# Charge and Contact on an Acidic Surface: Substitutions in a Two-Helix Minibinder

The target is an aspartate/glutamate racemase family protein from Bacteroides uniformis.

Target sequence: MEKIGILMLKTFFPRIIGDIGNLDTFEFPVKRVIVNNATSKNVVKTSDNNLIDDFIREAKQLETEGVKAITTSCGFLARFQNEIVKHLSIPFFSSSLLLIPLIQEMIGDKTIAILTVRKQTLSEECFSSIKRPFNAVVYGMEGTHFSDIYVDNHTDLDVDEARDDIFKVIDKLLEENTNIGAILFECTNMAPFSQDVITKYQLPVFDICSLVRMMNNVI

Starting binder sequence: MTKVEQYKAQIQALKEERNRLKAQLDALGGRDKARSAELERQMNEVRLKRKALLDKLDAEKERVAEQQ

Co-folded model of the target and the binder:
């Protein structure tokens, strides 16, 4: 039986193995529901707050269907974390951004490098549930093929180019910052590349799928 | 050739052009900043052309699907 429910954006871009939306990513069953009014455009590009009721309604339906925890397919929904969790009796973890306090404790005074799909629109509200101070830099995928696919919802993904795009952004952030202790993928579509990044850079990489696996083991 | 096939072919040609530019950039290994910046500019122009074709491809796929 499914223990974790996933609130999915309505998207047409491919979800490769390792993406939270791919049926083969997890060795345990999960229940996915599409929130039909929620698109990459109105969640990531325009940050439309009118969607919160749709997410609450679908989350409560998943809870009624017997899931024991709920997550989302888009880290920008972290801005709804505090409000959505109030309506549920089960844990709600909107985003890998919720890992920030834990990561900061594990790396001491080093810096968390947060990769987001779109820095331009990743607002302070996405961090509003994080109550402790943290030391992070934020880098976005603007101007890349990765962004052309996952923000603009296109179907012809070049996996090798998407990987190169992530490497280029990480190369830049490492050149511009000393003392990086960990990488955090805010964007759920980056999870398929976490092992490639771990291998190439020898830094810890945190993503939403790691959090899903941890939660599935404790509920 | 269908319009879908034509757009895919144009996208593939631009992917190959991007790969040639990437190979030149990698071969510099950071040793010529002006040349590297120009190659990156050219790669971005190729990406923008391909993005426009991605829009056309997906619109045409939707149009064809509605006719069926």

Every structure, contact and change in binding described here is computed by a structure prediction model; these are reasonable guesses, and none has been measured.

## Trial 1: R47->L

What happens when R47, on the binder's second helix, becomes leucine? In the starting design, which is the first working design, R47 rests against the target's G143 and T144, its side chain hydrogen-bonds to the backbone of G143, and it forms a salt bridge with the target's D148. Leucine is nonpolar and carries no charge.

Prediction: the substitution is expected to reduce affinity greatly, and the working design stays as it is. The model no longer settles on a dependable placement for the binder, so there are no new contacts to read. A likely reason is that leucine cannot replace the positive charge facing D148.

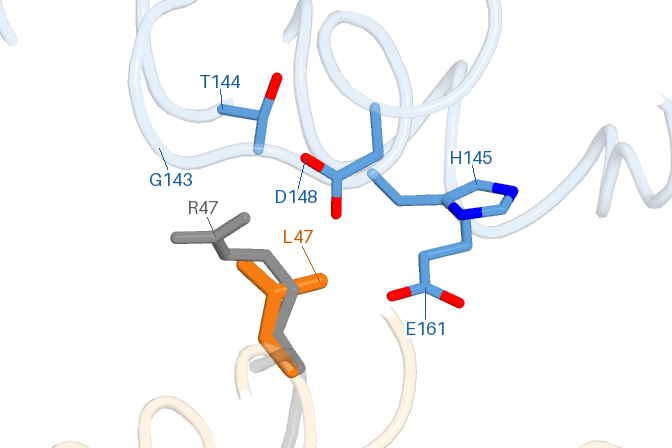
Close-up of R47->L, with the old side chain in gray, the new one in orange and the target's G143, T144, H145, D148 and E161 in blue. Only one of the repeated predictions is pictured each time, with dashes for its possible hydrogen bonds; a bond that most other predictions lack is treated as absent in the text.

## Trial 2: K51->E + D58->E

Can two positions on helix 2 both carry glutamate? K51 lies against the target's D148 and forms salt bridges with D148 and D152. D58 touches the target's H154 and hydrogen-bonds to T155. The first substitution reverses a charge; the second keeps the charge and lengthens the side chain.

Prediction: the double variant is predicted to bind much worse, so neither substitution is kept. Again the model gives no trustworthy placement. E51 would bring a negative charge toward two target aspartates, and repulsion there is a plausible cause, though the trial cannot separate it from the change at 58.

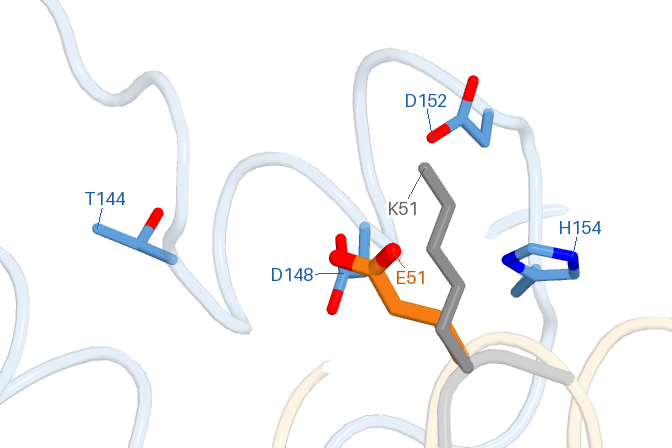
Close-up of K51->E, with the variant laid onto the earlier design's pose, near the target's T144, D148, D152 and H154.

## Trial 3: L54->Q + D58->H

What if two neighbors of the target's H154 change together? L54, on helix 2, rests against H154. D58, one turn further along, touches H154 and hydrogen-bonds to T155. Glutamine brings a polar amide to the first position, and histidine brings an aromatic ring to the second.

Prediction: affinity is expected to stay about the same, and the working design is unchanged. Q54 still meets H154, and it adds contact with the target's D156 and a side-chain hydrogen bond to that residue's backbone. H58 leaves H154 and T155 and sits against F12 instead. Elsewhere, the binder's R50 loses its hydrogen bond to H145, and K51 loses its salt bridge with D148. The gains and losses may roughly cancel.

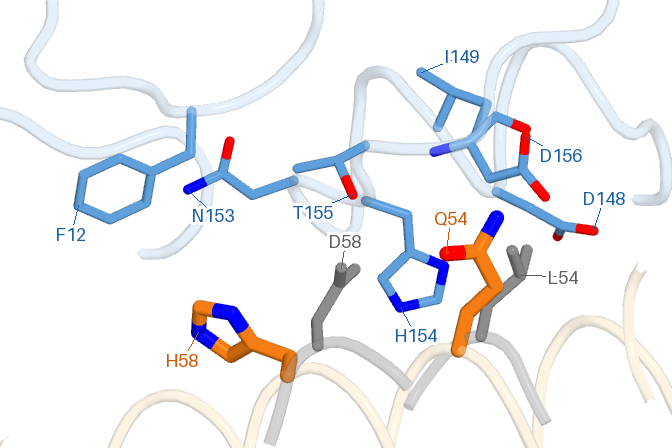
Close-up of L54->Q + D58->H, near the target's F12, D148, I149, N153, H154, T155 and D156.

## Trial 4: R47->K + K51->G

Does lysine serve in place of R47 while K51 is cut back to glycine? In the working design, R47 contacts G143 and T144 and pairs with D148, while K51 pairs with both D148 and D152. Lysine keeps the positive charge at 47; glycine leaves no side chain at 51.

Prediction: predicted affinity falls sharply, and both substitutions are dropped. No reliable placement emerges. Losing the charge at 51 probably matters, but the pair leaves open how well lysine alone would do at 47.

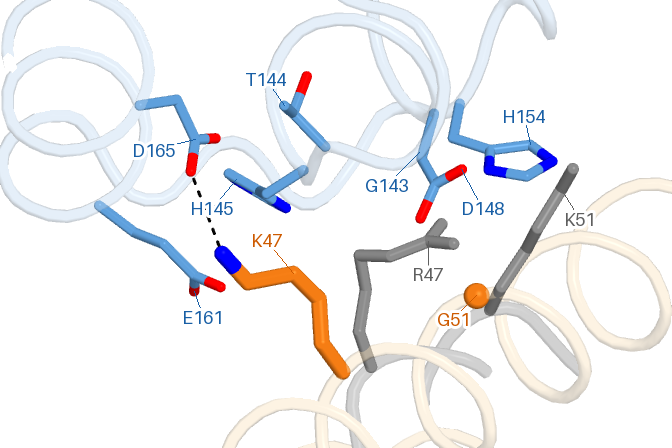
Close-up of R47->K + K51->G, near the target's G143, T144, H145, D148, H154, E161 and D165.

## Trial 5: N44->Q + K51->R

What does a longer amide at 44 do, alongside a swap of one positive residue for another at 51? N44, on helix 2, comes only marginally near the target's G143. K51 lies against D148 and pairs with D148 and D152.

Prediction: this variant is predicted to bind better, and both substitutions carry forward into the working design. Q44 now makes a side-chain hydrogen bond to the backbone of G143. R51 keeps the same contacts that K51 had, and L54 also reaches D156. The extra length of glutamine may explain the new hydrogen bond, although the two substitutions are not tested apart.

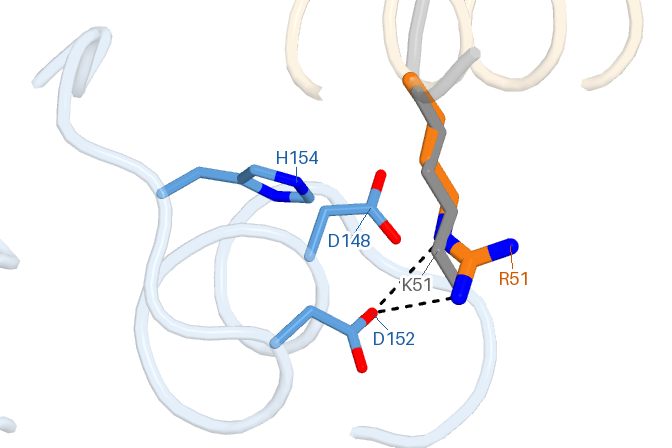
Close-up of K51->R, near the target's D148, D152 and H154.

## Trial 6: R50->K + R51->K

How do two adjacent arginines on helix 2 compare with two lysines? R50 rests against the target's H145 and forms salt bridges with D158 and E161. R51 lies against D148 and pairs with D148 and D152. Both substitutions preserve positive charge, and the second restores the starting residue at 51.

Prediction: predicted affinity rises, and both lysines join the working design. K50 still touches H145 and pairs with E161, but its link to D158 is no longer seen. K51 keeps every contact R51 had. These contacts do not explain the improvement, and the pair does not show which lysine is responsible.

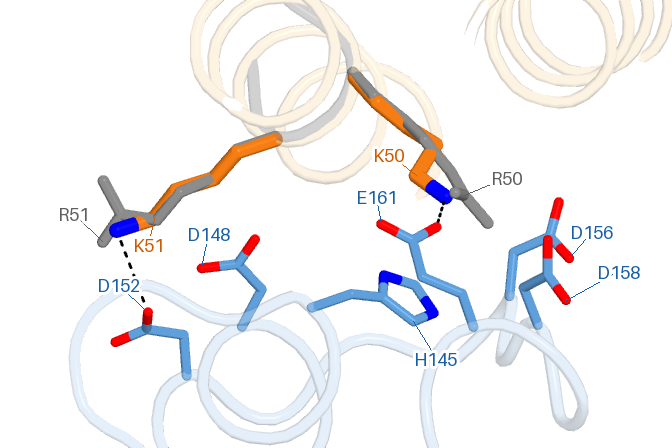
Close-up of R50->K + R51->K, near the target's H145, D148, D152, D156, D158 and E161.

## Trial 7: K15->L + K50->E

Can the binder give up positive charge on both helices at once? K15, on helix 1, forms a salt bridge with the target's D156 and rests against D158. K50, on helix 2, touches H145 and pairs with E161. Leucine removes one charge, and glutamate reverses the other.

Prediction: the change is expected to reduce affinity by a wide margin, so the working design keeps both lysines. The model finds no dependable placement. Like charges at E50 and the target's E161 would tend to repel, which may contribute, but the share due to L15 is unknown.

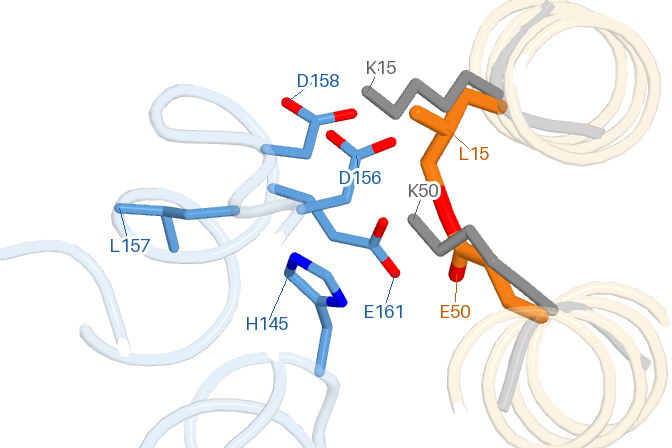
Close-up of K15->L + K50->E, with the variant laid onto the earlier design's pose, near the target's H145, D156, L157, D158 and E161.

## Trial 8: E66->A

Does a charge near the end of helix 2 matter? E66 has no lasting contact with the target. Alanine removes its negative charge and most of its side chain.

Prediction: little change in affinity is expected, and E66 stays. A66 has no lasting contact with the target either, which fits a position that lies outside the interface.

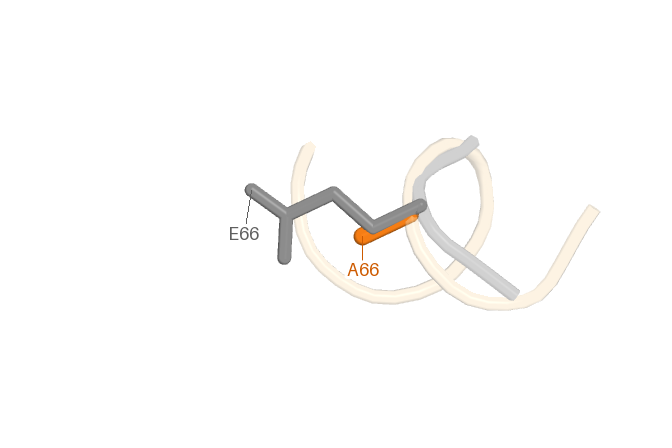
Close-up of E66->A, where no target residue is close enough to be drawn.

## Trial 9: D55->V

What if an acidic residue facing H154 becomes a small nonpolar one? D55, on helix 2, hydrogen-bonds to the target's H154. Valine cannot make that bond, but it can still offer a nonpolar surface.

Prediction: the variant is predicted to bind better, and V55 enters the working design. V55 rests against H154, while D58 gains a hydrogen bond to the same histidine and the binder's E40 forms a salt bridge with the target's K168. Removing a negative charge from a binder that faces many acidic residues may also help.

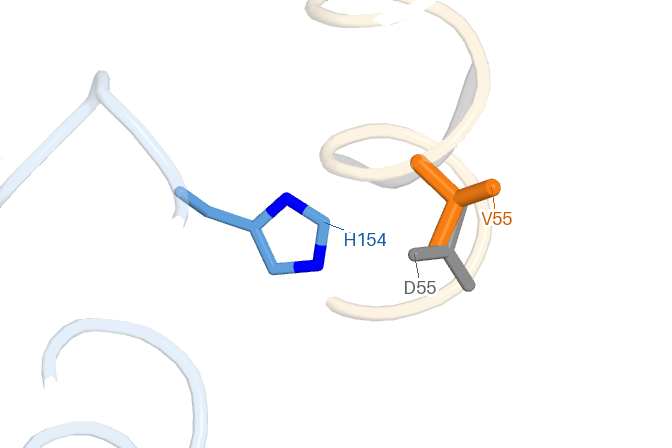
Close-up of D55->V, near the target's H154.

## Trial 10: K50->I

Can a nonpolar side chain stand in for K50? In the working design, K50 touches H145 and forms salt bridges with the target's D158 and E161. Isoleucine has bulk but no charge.

Prediction: predicted affinity decreases strongly, and K50 remains. I50 holds no lasting contact with the target. K15 picks up salt bridges with D156 and D158, but E40 loses its pairing with K168. Since this is a single substitution, the loss of K50's positive charge near two acids is a likely reason.

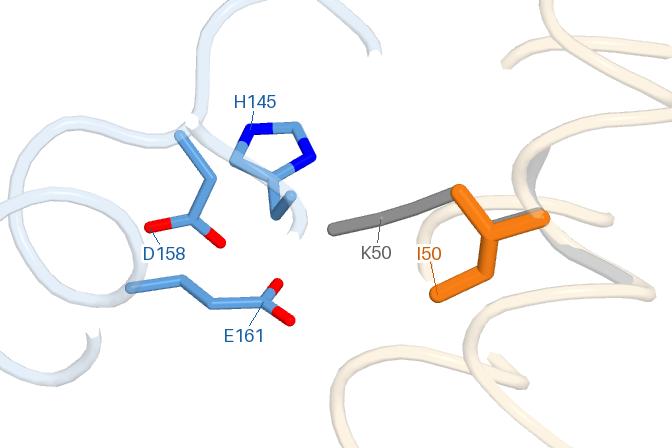
Close-up of K50->I, near the target's H145, D158 and E161.

## Trial 11: K22->N + D58->Q

What follows when a charge is neutralized on each helix? K22, on helix 1, lies against the target's D164. D58, on helix 2, touches H154 and T155, hydrogen-bonds to both, and also reaches the backbone of T155 with its side chain. Asparagine and glutamine are both polar but uncharged.

Prediction: the pair is expected to bind much worse, and the working design is kept. No placement is dependable enough to read. N22 would lack the positive charge that suits D164, which may be part of the cause, but the effects of the two substitutions cannot be told apart.

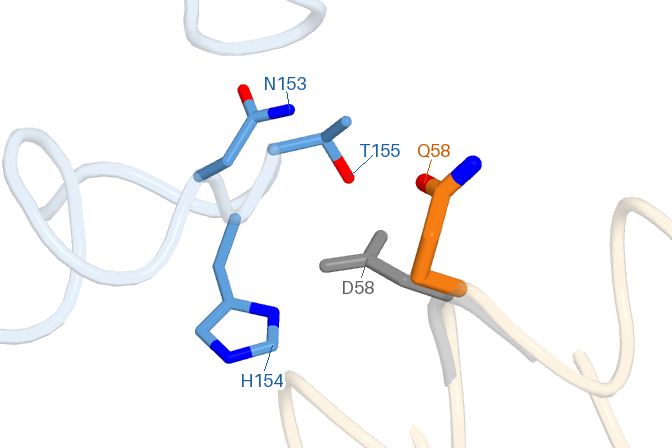
Close-up of D58->Q, with the variant laid onto the earlier design's pose, near the target's N153, H154 and T155.

## Trial 12: K15->N

Is the lysine at 15 needed? K15, on helix 1, rests against the target's D158 in the working design. Asparagine is shorter and uncharged.

Prediction: predicted affinity hardly moves, and K15 is retained. N15 comes only marginally near D158 and E161, while L54 gains contact with the target's I149. K15 has a single contact to lose here, which may be why the cost is small.

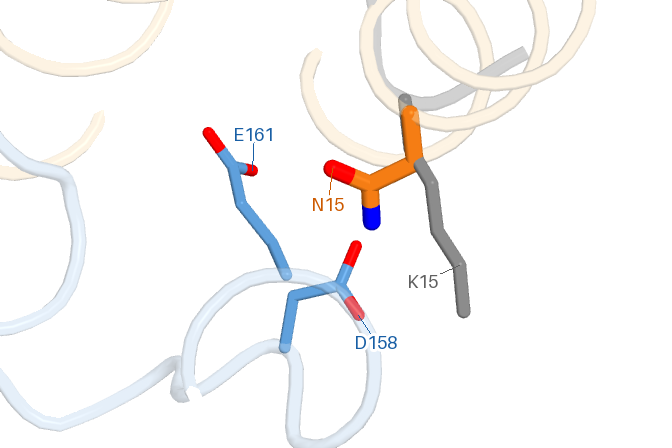
Close-up of K15->N, near the target's D158 and E161.

## Trial 13: K15->I + D58->K

How does the interface respond to a nonpolar residue at 15 and a reversed charge at 58? K15 rests against D158. D58 contacts H154 and T155 and hydrogen-bonds to both.

Prediction: the variant is predicted to bind worse, and neither substitution is carried forward. I15 still rests against D158. K58 stays against H154 and makes a side-chain hydrogen bond to the backbone of D152, but its contacts with T155 are gone. R47 gains contact with H145, while K22 loses D164 and V55 loses H154. These scattered losses may outweigh the gains; the pair does not show which substitution sets them off.

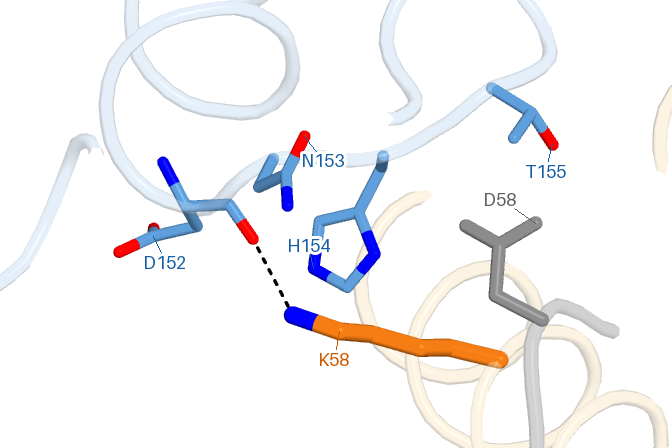
Close-up of D58->K, near the target's D152, N153, H154 and T155.

## Trial 14: R47->F + L57->D

Can an aromatic ring replace R47 while L57 turns acidic? R47 contacts G143 and T144, hydrogen-bonds to the backbone of G143 and pairs with D148. L57, also on helix 2, is only marginally near the target's T155 and D156.

Prediction: affinity is expected to drop steeply, so the working design stands. F47 rests against T144 and H145, and D57 places a negative charge close to D156. Q44 loses its hydrogen bond to G143, K50 its contact with H145, and K51 its salt bridge with D152. Both substitutions make the binder less positive beside acidic residues, a plausible shared cause.

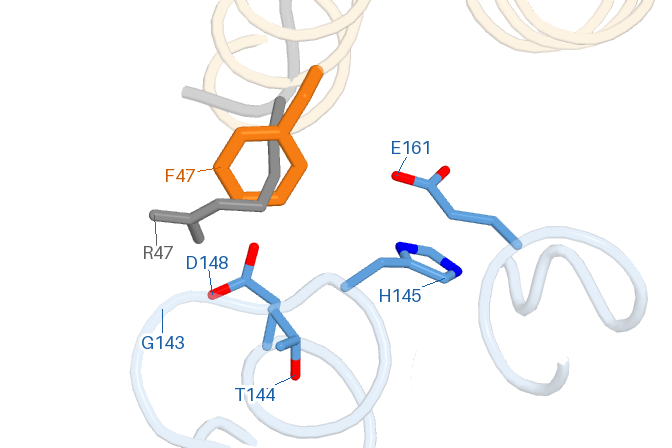
Close-up of R47->F, near the target's G143, T144, H145, D148 and E161.

## Trial 15: R18->Y

Does tyrosine suit the place of R18 on helix 1? R18 rests against the target's E161 and D164 and forms a salt bridge with D164. Tyrosine offers an aromatic ring without the positive charge.

Prediction: affinity is predicted to remain about level, and R18 stays. Y18 still touches E161 but no longer D164. L54 gains contact with I149, and E40 loses its salt bridge with K168. The contacts do not make clear why losing the D164 pairing costs so little.

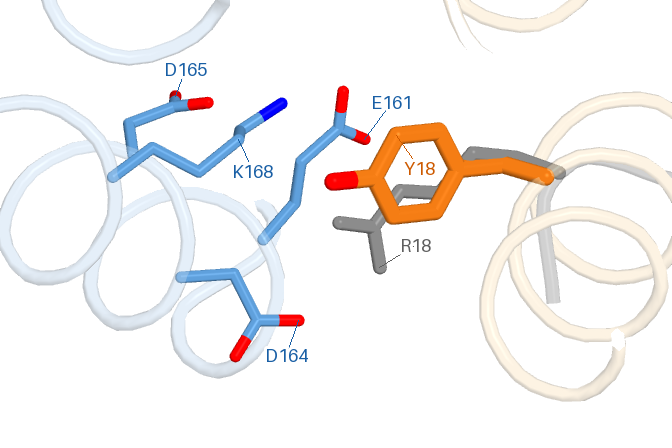
Close-up of R18->Y, near the target's E161, D164, D165 and K168.

## The Best Design

The best design overall is the one from trial 9. It differs from the start by N44->Q, R50->K and D55->V, and it is predicted to bind far better than the starting design.

Final binder sequence: MTKVEQYKAQIQALKEERNRLKAQLDALGGRDKARSAELERQMQEVRLKKKALLVKLDAEKERVAEQQ

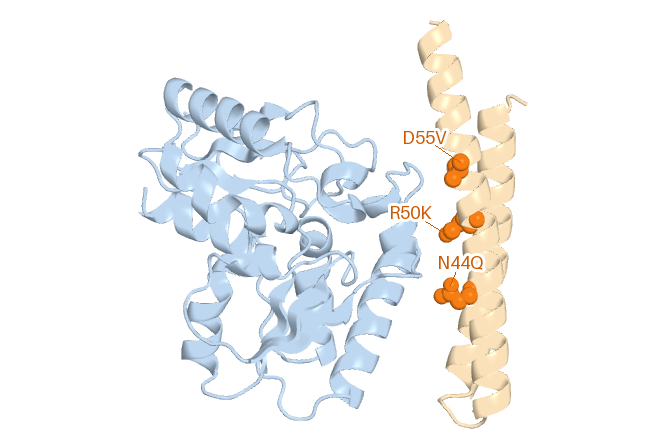
The whole final complex, with the target in pale blue, the binder in pale orange, and the side chains that differ from the start shown as orange spheres.

## What This Target Wants from a Binder

The predictions favor a binder that brings positive side chains to an acidic surface. Helix 2 carries most of the interface. Position 47 favors arginine, which reaches G143, T144 and D148: leucine alone does badly, phenylalanine fails in a pair, and lysine remains unresolved because it is tried only beside glycine at 51. Position 50 wants a positive residue near D158 and E161, with isoleucine giving the clearest warning. Position 51 accepts lysine or arginine opposite D148 and D152, while glutamate and glycine both appear in pairs that do much worse.

Around these charges, glutamine at 44 can hydrogen-bond to the backbone of G143, and valine at 55 suits H154. Aspartate at 58 makes useful-looking contacts with H154 and T155, but every substitution there is tested with a partner, and the histidine pair holds level, so its importance is less certain.

Helix 1 seems more forgiving. Asparagine at 15 and tyrosine at 18 each leave predicted affinity about the same, while K22 near D164 is tested only in a pair. The main things to avoid are negative side chains facing the target's acids and the loss of positive charge at the center of helix 2.